# Nanobody mutations at a bacterial methyltransferase surface

The target is a bacterial methyltransferase, possibly a single domain of it. The site consists of strands and flanking helices, where several aspartates lie among aromatic, aliphatic and basic side chains.

Target sequence: MTKAEIILWSKLKGKQLNGLKFRRQYGINNYVVDFYCPELRLAIEVDGDVHSYNSRINYDKQRQRDIEALGIKVLRYTNNDVIKNLEGVLNDIITTTSHSPPSQGGDKRKGK

Starting nanobody: QVQLQESGGGLVQAGGSLRLSCAASGRTFSTYYMGWFRQAPGKEREFVTAINGAGVFSSYADSVKGRFTISRDNAKNTAYLQMNSLKPEDTAVYYCAGSRGYYYYVAEFYDYWGQGTQVTVSS

Predicted complex (target, then binder):
């Protein structure tokens, strides 16, 4: 894992972010995403190289379309924003996925 | 359809300031990332800054960090770019863009674009 991935994981692990469980290096079909939250069907990527080539952009678009076709939302952040604006990244994750379960007292055993 | 219209560009001396506005039409403005990109003559379009729908996350290119500030007013469906301490190398056409929250620093992932507004910084 890169430095940025380690930093972000330190705040996602152990249900620290609004009680949500995240998994690392999660497989989605033939792709591996940096982090995945099953409850929200949310994949998070941390990009280390902001100087993308055109072929990488086309690959990233296809990859994103393939993942989204499974009903999974994808967010992507630069290393710089994760390292230097971690609070903002965490806030964006929370607000972009809209609803967060309560970190205490959320009990889905009654759900039918 | 979402339509975007920039305003506020112009000619300014180095060290000066400008404030660009990006007025959006359409519903759901508050769910869009709003971004600013710029293109100087003979150069590729480059990322300047972006702000998420709620206005609680913003990102800046290193070349403008500390001098430029992005903000948004969701009640007015408008995003702003405050540009301070302007330099001749900031001279470019500035484009406002909207995205549904993916890959905020890559132009190809933005769905809606304004026409652009010229910013010229004289030495």

Numbering is sequential along each chain, with no antibody scheme applied. All structures and binding changes are computational predictions rather than experimental observations. Each variant is made from, and compared with, the current lead, initially the starting nanobody.

## CDR2 and other contacts with the helices

For predicted binding, p.Ala54Val + p.Ser58Gly is very harmful. Binder Ala54 originally rests against target Thr95, and Ser58 forms a backbone hydrogen bond with target Asn85. Neither replacement holds a steady contact, and glycine may also loosen the loop.

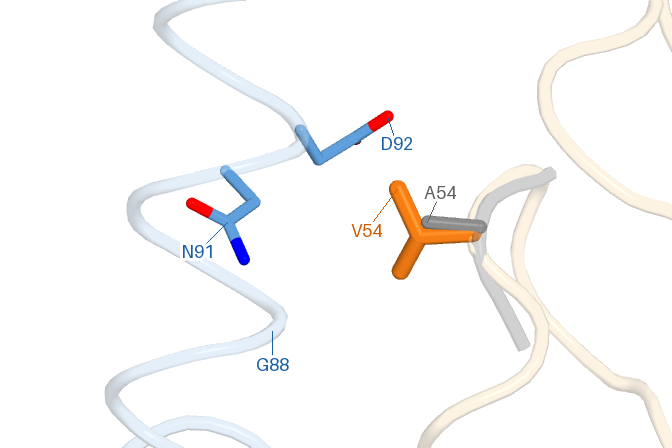
The p.Ala54Val site, with the old binder overlaid on the new pose, shows the old side chain in gray, the new in orange and target Gly88, Asn91 and Asp92 in blue. Here and below, any dashes link polar atoms that lie close in one sampled model; only those that persist from model to model count as bonds in the text.

The computed outcome of p.Ser59Phe + p.Glu108Arg + p.Phe109Arg is a large loss of binding. In the lead, Ser59 hydrogen-bonds to target Asp81, while Glu108 and Phe109 contact target Ile57 and Lys61. The variant cannot be placed reliably, but two arginines near that lysine could cause repulsion.

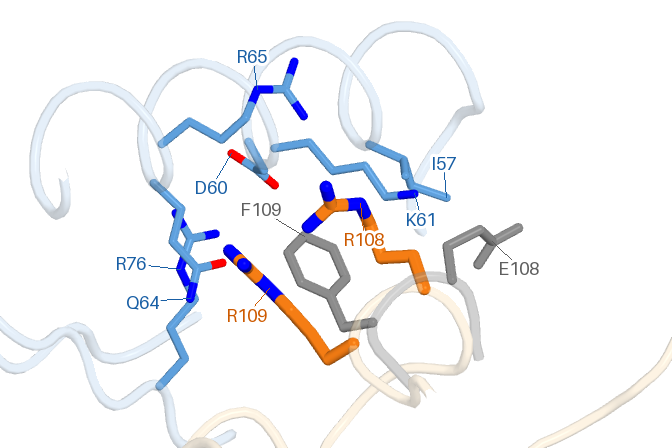
Mutations p.Glu108Arg + p.Phe109Arg are overlaid on the earlier pose near target Ile57, Asp60 and Lys61.

The binder with p.Asn52His + p.Val56Asn is a much weaker predicted hit than the current lead. His52 keeps the hydrogen bond to target Asp92, while the bond to target Thr95 passes to Asn56. Valine's packing against target Asn91 disappears, so the polar exchange may cost surface fit.

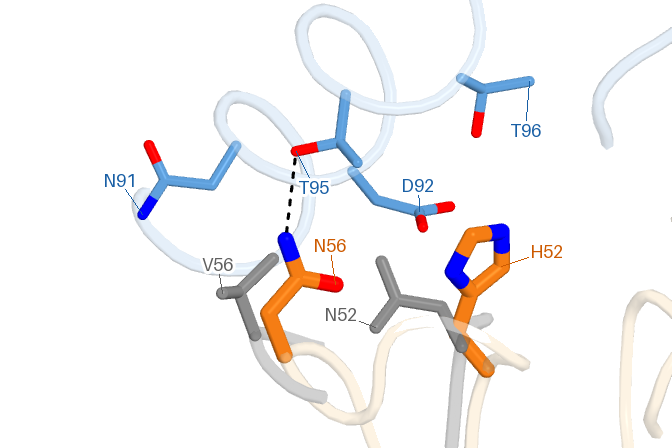
Mutations p.Asn52His + p.Val56Asn appear with target Asn91, Asp92 and Thr95.

The pair p.Tyr33Trp + p.Phe109Pro makes modelled binding far weaker. Tryptophan lacks the hydroxyl that links CDR1 to target Asp92. Proline removes the aromatic ring covering target Ile57, Asp60 and Lys61 and may distort CDR3, although no dependable pose is available to show this.

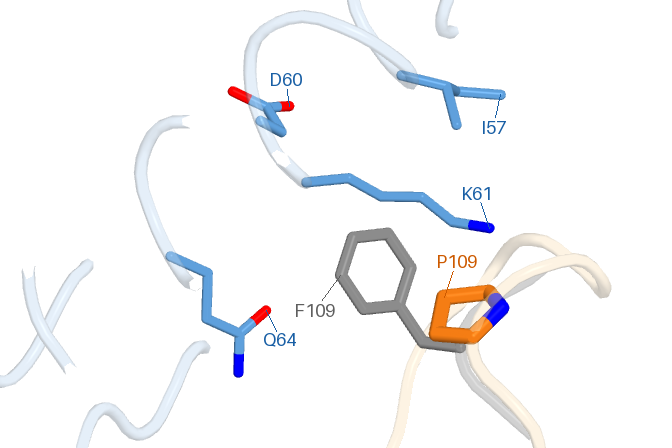
Mutation p.Phe109Pro is overlaid on the earlier pose beside target Ile57, Asp60 and Lys61.

With p.Ala54Ser + p.Ser59Asn, predicted affinity is sharply down. The small original residues meet target Thr95 and Asp81, respectively. Asparagine may be too long to reproduce serine's hydrogen bond, but the new geometry is uncertain.

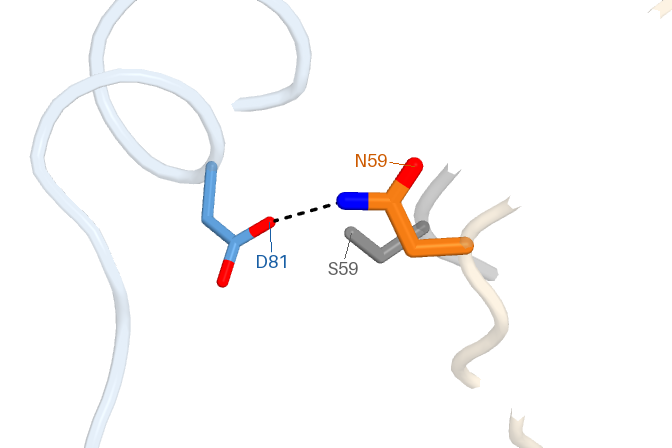
Mutation p.Ser59Asn is shown with target Asp81.

## The aromatic center and its neighbors

For predicted binding, p.Asn52Arg + p.Ser59Lys + p.Tyr102Phe is harmful. Arg52 and Lys59 replace hydrogen bonds with salt bridges to target Asp92 and Asp81, and the ring at binder position 102 trades target Val74 for Lys61. The pose shifts, and binder Arg100 pairs with target Glu68. The added charge pairs apparently do not compensate for the altered fit.

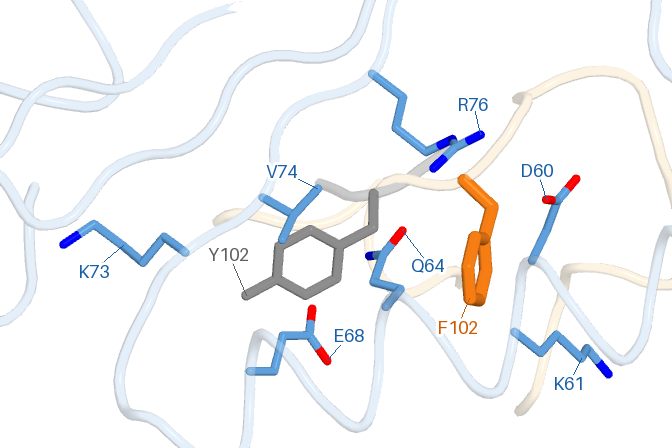
Mutation p.Tyr102Phe appears among target Lys61, Gln64, Glu68 and Val74.

The expected outcome of p.Tyr102Asp + p.Tyr103Phe + p.Glu108Asp is a large loss of binding. Asp102 gains a hydrogen bond to target Gln64, but Phe103 retains only packing, without tyrosine's bonds to target Asp47 and Asp60. Asp108 loses the backbone bond to target Lys61. These losses plausibly outweigh the gain.

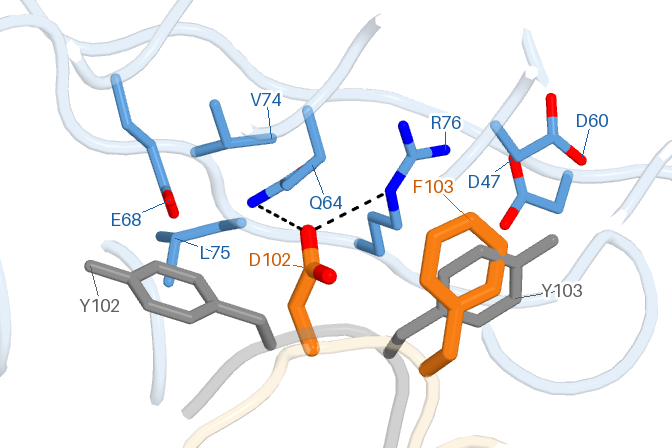
Mutations p.Tyr102Asp + p.Tyr103Phe are drawn with target Asp47, Asp60, Gln64 and Arg76.

The binder with p.Ser58Ile + p.Tyr102Trp + p.Phe109Val is a far weaker computed hit. The mutations add bulk where the lead meets target Asn85, Gln64 and Val74, and remove the ring lying on target Ile57 and Lys61. Without a trustworthy pose, the cause remains open.

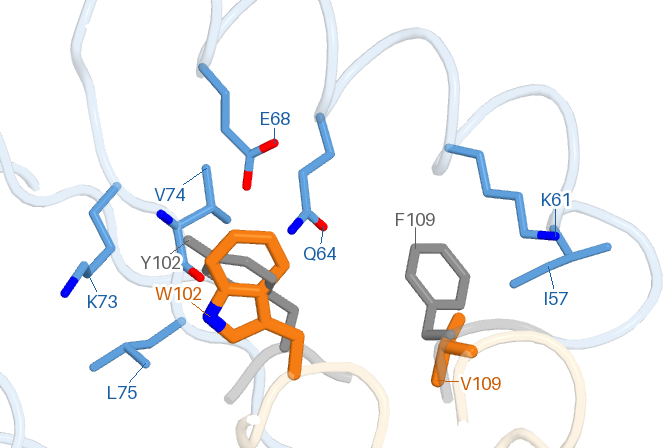
Mutations p.Tyr102Trp + p.Phe109Val appear with target Ile57, Lys61, Gln64 and Val74.

Together, p.Ser59Thr + p.Tyr103Lys + p.Tyr104Phe make predicted binding much weaker. In the lead, Tyr103 lies against target Arg76, which might repel a lysine. Binder Tyr104 hydrogen-bonds to target Asp81 and the Thr78 backbone, which a phenylalanine side chain cannot do. The variant's own contacts are unresolved.

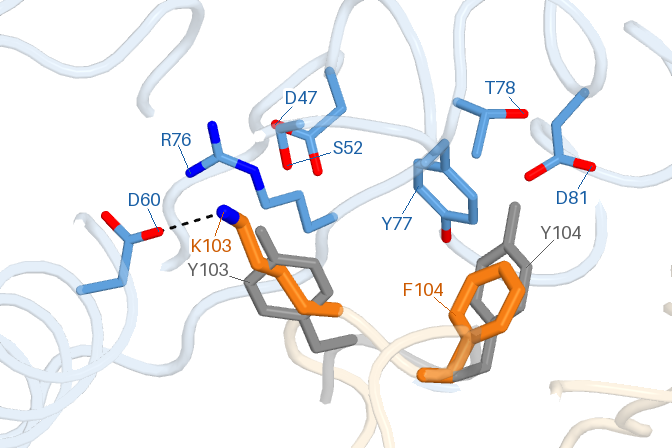
Mutations p.Tyr103Lys + p.Tyr104Phe are shown with target Asp60, Arg76, Thr78 and Asp81.

For p.Val56Ser + p.Phe57His, computed affinity is steeply down. Binder Val56 originally touches target Asn91, and Phe57 spans target Tyr77, Asp81, Gly88, Val89 and Asp92. Smaller, more polar residues probably cover this partly hydrophobic patch poorly, though no reliable pose emerges.

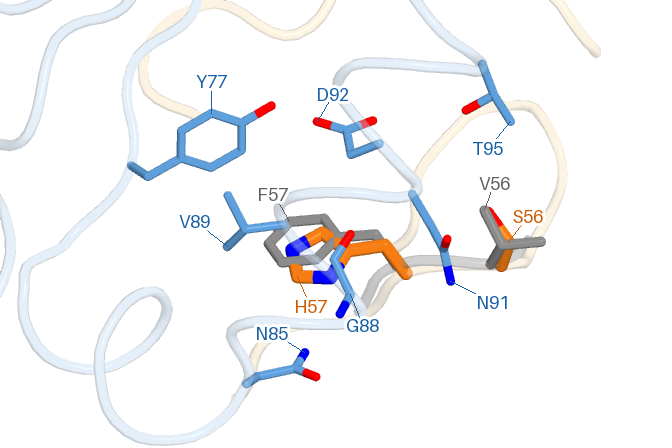
Mutations p.Val56Ser + p.Phe57His are overlaid on the earlier pose near target Tyr77, Val89 and Asn91.

For modelled binding, p.Ala54Ser + p.Tyr105Gly is very harmful. Ser54 adds a hydrogen bond to target Asp92. Gly105, however, only grazes target His51 in a shifted pose, whereas tyrosine bonds to target Asp47 and covers Val50 and Thr78. Loss of the ring is a likely contributor.

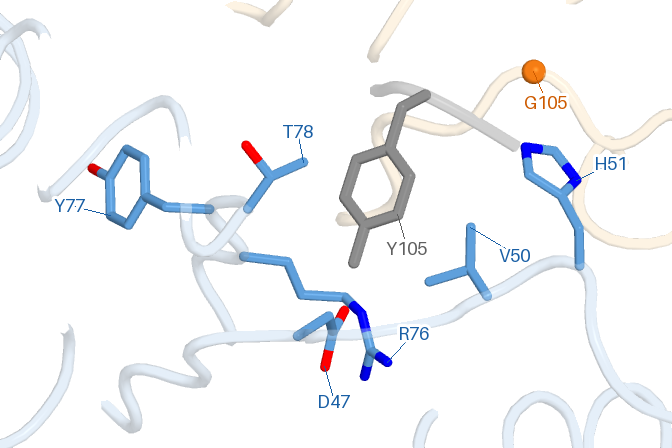
Mutation p.Tyr105Gly appears with target Asp47, Val50, His51 and Thr78.

## The rim and the patch around target Asp47

The predicted outcome of p.Ser58Tyr + p.Phe109Ser is a large loss of binding. Tyr58 only brushes target Asn85, without the former backbone bond. Ser109 scarcely reaches target Lys61 and gives up the packing on Ile57 and Asp60, suggesting that this helix prefers a broad nonpolar partner.

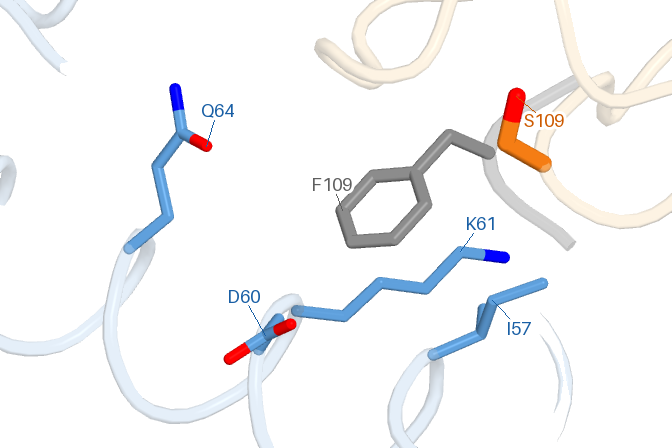
Mutation p.Phe109Ser is drawn beside target Ile57, Asp60 and Lys61.

The binder with p.Val56Ser + p.Tyr103His is a much weaker modelled hit. Ser56 loses valine's contact with target Asn91. His103 still lies against target Asp60 and Arg76 but no longer hydrogen-bonds to Asp47 or Asp60, perhaps for lack of reach. Binder Tyr104 also loses its bond to target Thr78.

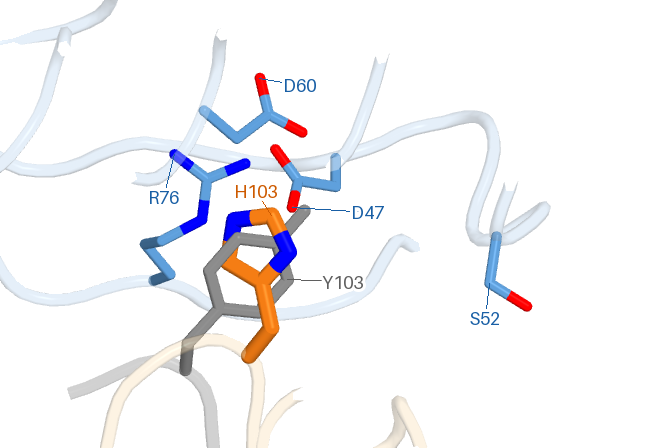
Mutation p.Tyr103His is shown with target Asp47, Asp60 and Arg76.

Combining p.Ala54Val + p.Ser59Asn makes expected binding far weaker. Both mutations enlarge small residues, which face target Thr95 and Asp81 in the lead. Crowding is possible, but the variant's placement is too uncertain to confirm it. The starting nanobody remains the current lead.

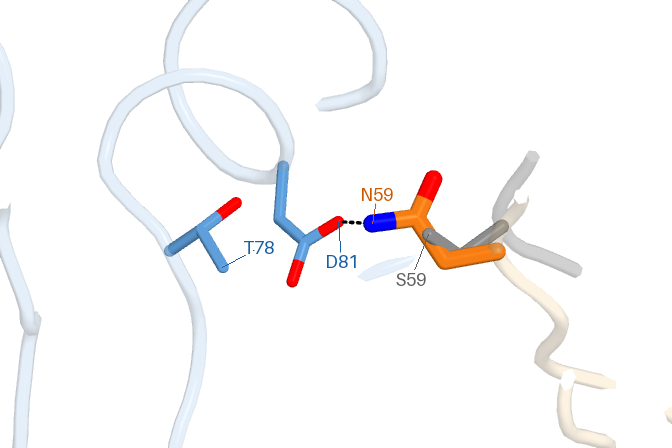
Mutation p.Ser59Asn appears beside target Thr78 and Asp81.

For predicted binding, p.Tyr33Phe + p.Gly101Thr + p.Tyr105His is beneficial. Phe33 gives up the hydrogen bond to target Asp92, while binder Tyr102 now bonds to that aspartate and rests against target Tyr77. Thr101 lightly touches target Gln64, where glycine has no steady contact. His105 keeps packing on target Asp47 and Thr78 but loses the Asp47 hydrogen bond and the Val50 contact. The new role of Tyr102 may explain the gain, although no single mutation can be credited. All three carry forward into the current lead.

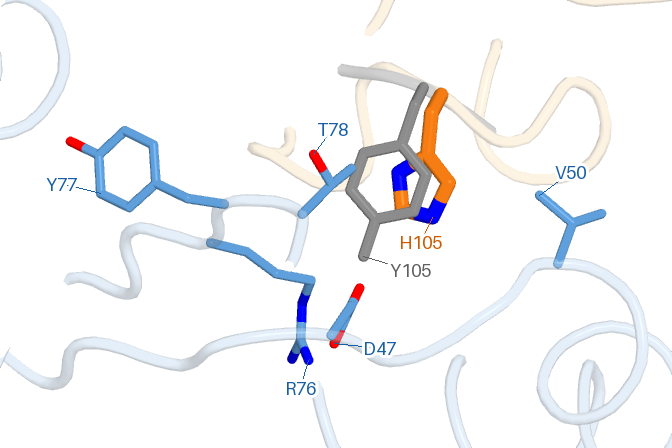
Mutation p.Tyr105His is drawn with target Asp47, Val50 and Thr78.

The computed outcome of p.Thr31Met + p.His105Tyr is a gain in binding. The restored Tyr105 regains its hydrogen bond to target Asp47 and its packing on Val50, and also meets target Arg76. Binder position 31 has no steady contact before or after. Elsewhere, Tyr103 loses its bond to target Asp60, and Phe109 leaves target Ile57. The contacts suggest that tyrosine is the main contributor, but its effect is not isolated. Both mutations are kept.

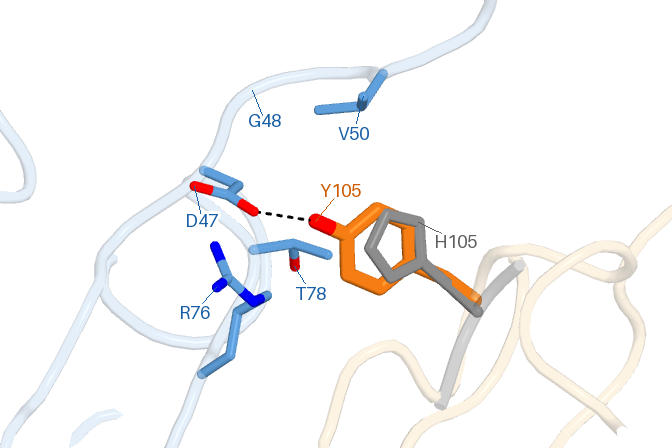
Mutation p.His105Tyr appears with target Asp47, Val50, Arg76 and Thr78.

## The whole interface

The best design is the starting nanobody with p.Thr31Met + p.Tyr33Phe + p.Gly101Thr, and its predicted binding is far better than that of the start.

Final sequence: QVQLQESGGGLVQAGGSLRLSCAASGRTFSMYFMGWFRQAPGKEREFVTAINGAGVFSSYADSVKGRFTISRDNAKNTAYLQMNSLKPEDTAVYYCAGSRTYYYYVAEFYDYWGQGTQVTVSS

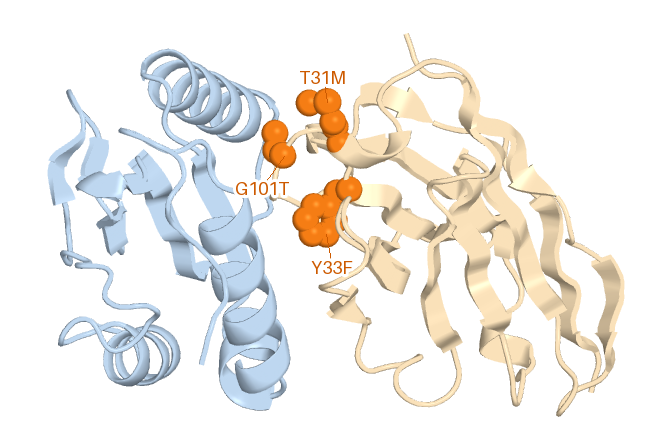
The final complex shows the target in pale blue and the binder in pale orange, with side chains that differ from the start as orange spheres.

The predictions favor a run of CDR3 tyrosines, whose rings cover the strands while their hydroxyls can reach polar partners. Binder Tyr102 lies along target Leu75 to Tyr77 and bonds to Asp92. Tyr103 engages target Asp60, Gln64 and Arg76, Tyr104 bonds to target Thr78 and Asp81, and Tyr105 bonds to target Asp47.

On the helices, they favor nonpolar rings at binder positions 57 and 109, valine at 56, and compact hydrogen-bonding residues, Asn52 and Ser59, opposite target Asp92 and Asp81. In the final model, binder Glu108 meets target Ile57 and Lys61, and framework Asp62 reaches target Asn80 and Lys84. The hydroxyl at binder position 33 appears dispensable when Tyr102 bonds to target Asp92.

The predictions disfavor shrinking the contacting aromatics, adding bulk or positive charge to CDR2, and placing arginines near target Lys61. Because every variant combines mutations, these preferences for individual positions remain inferences.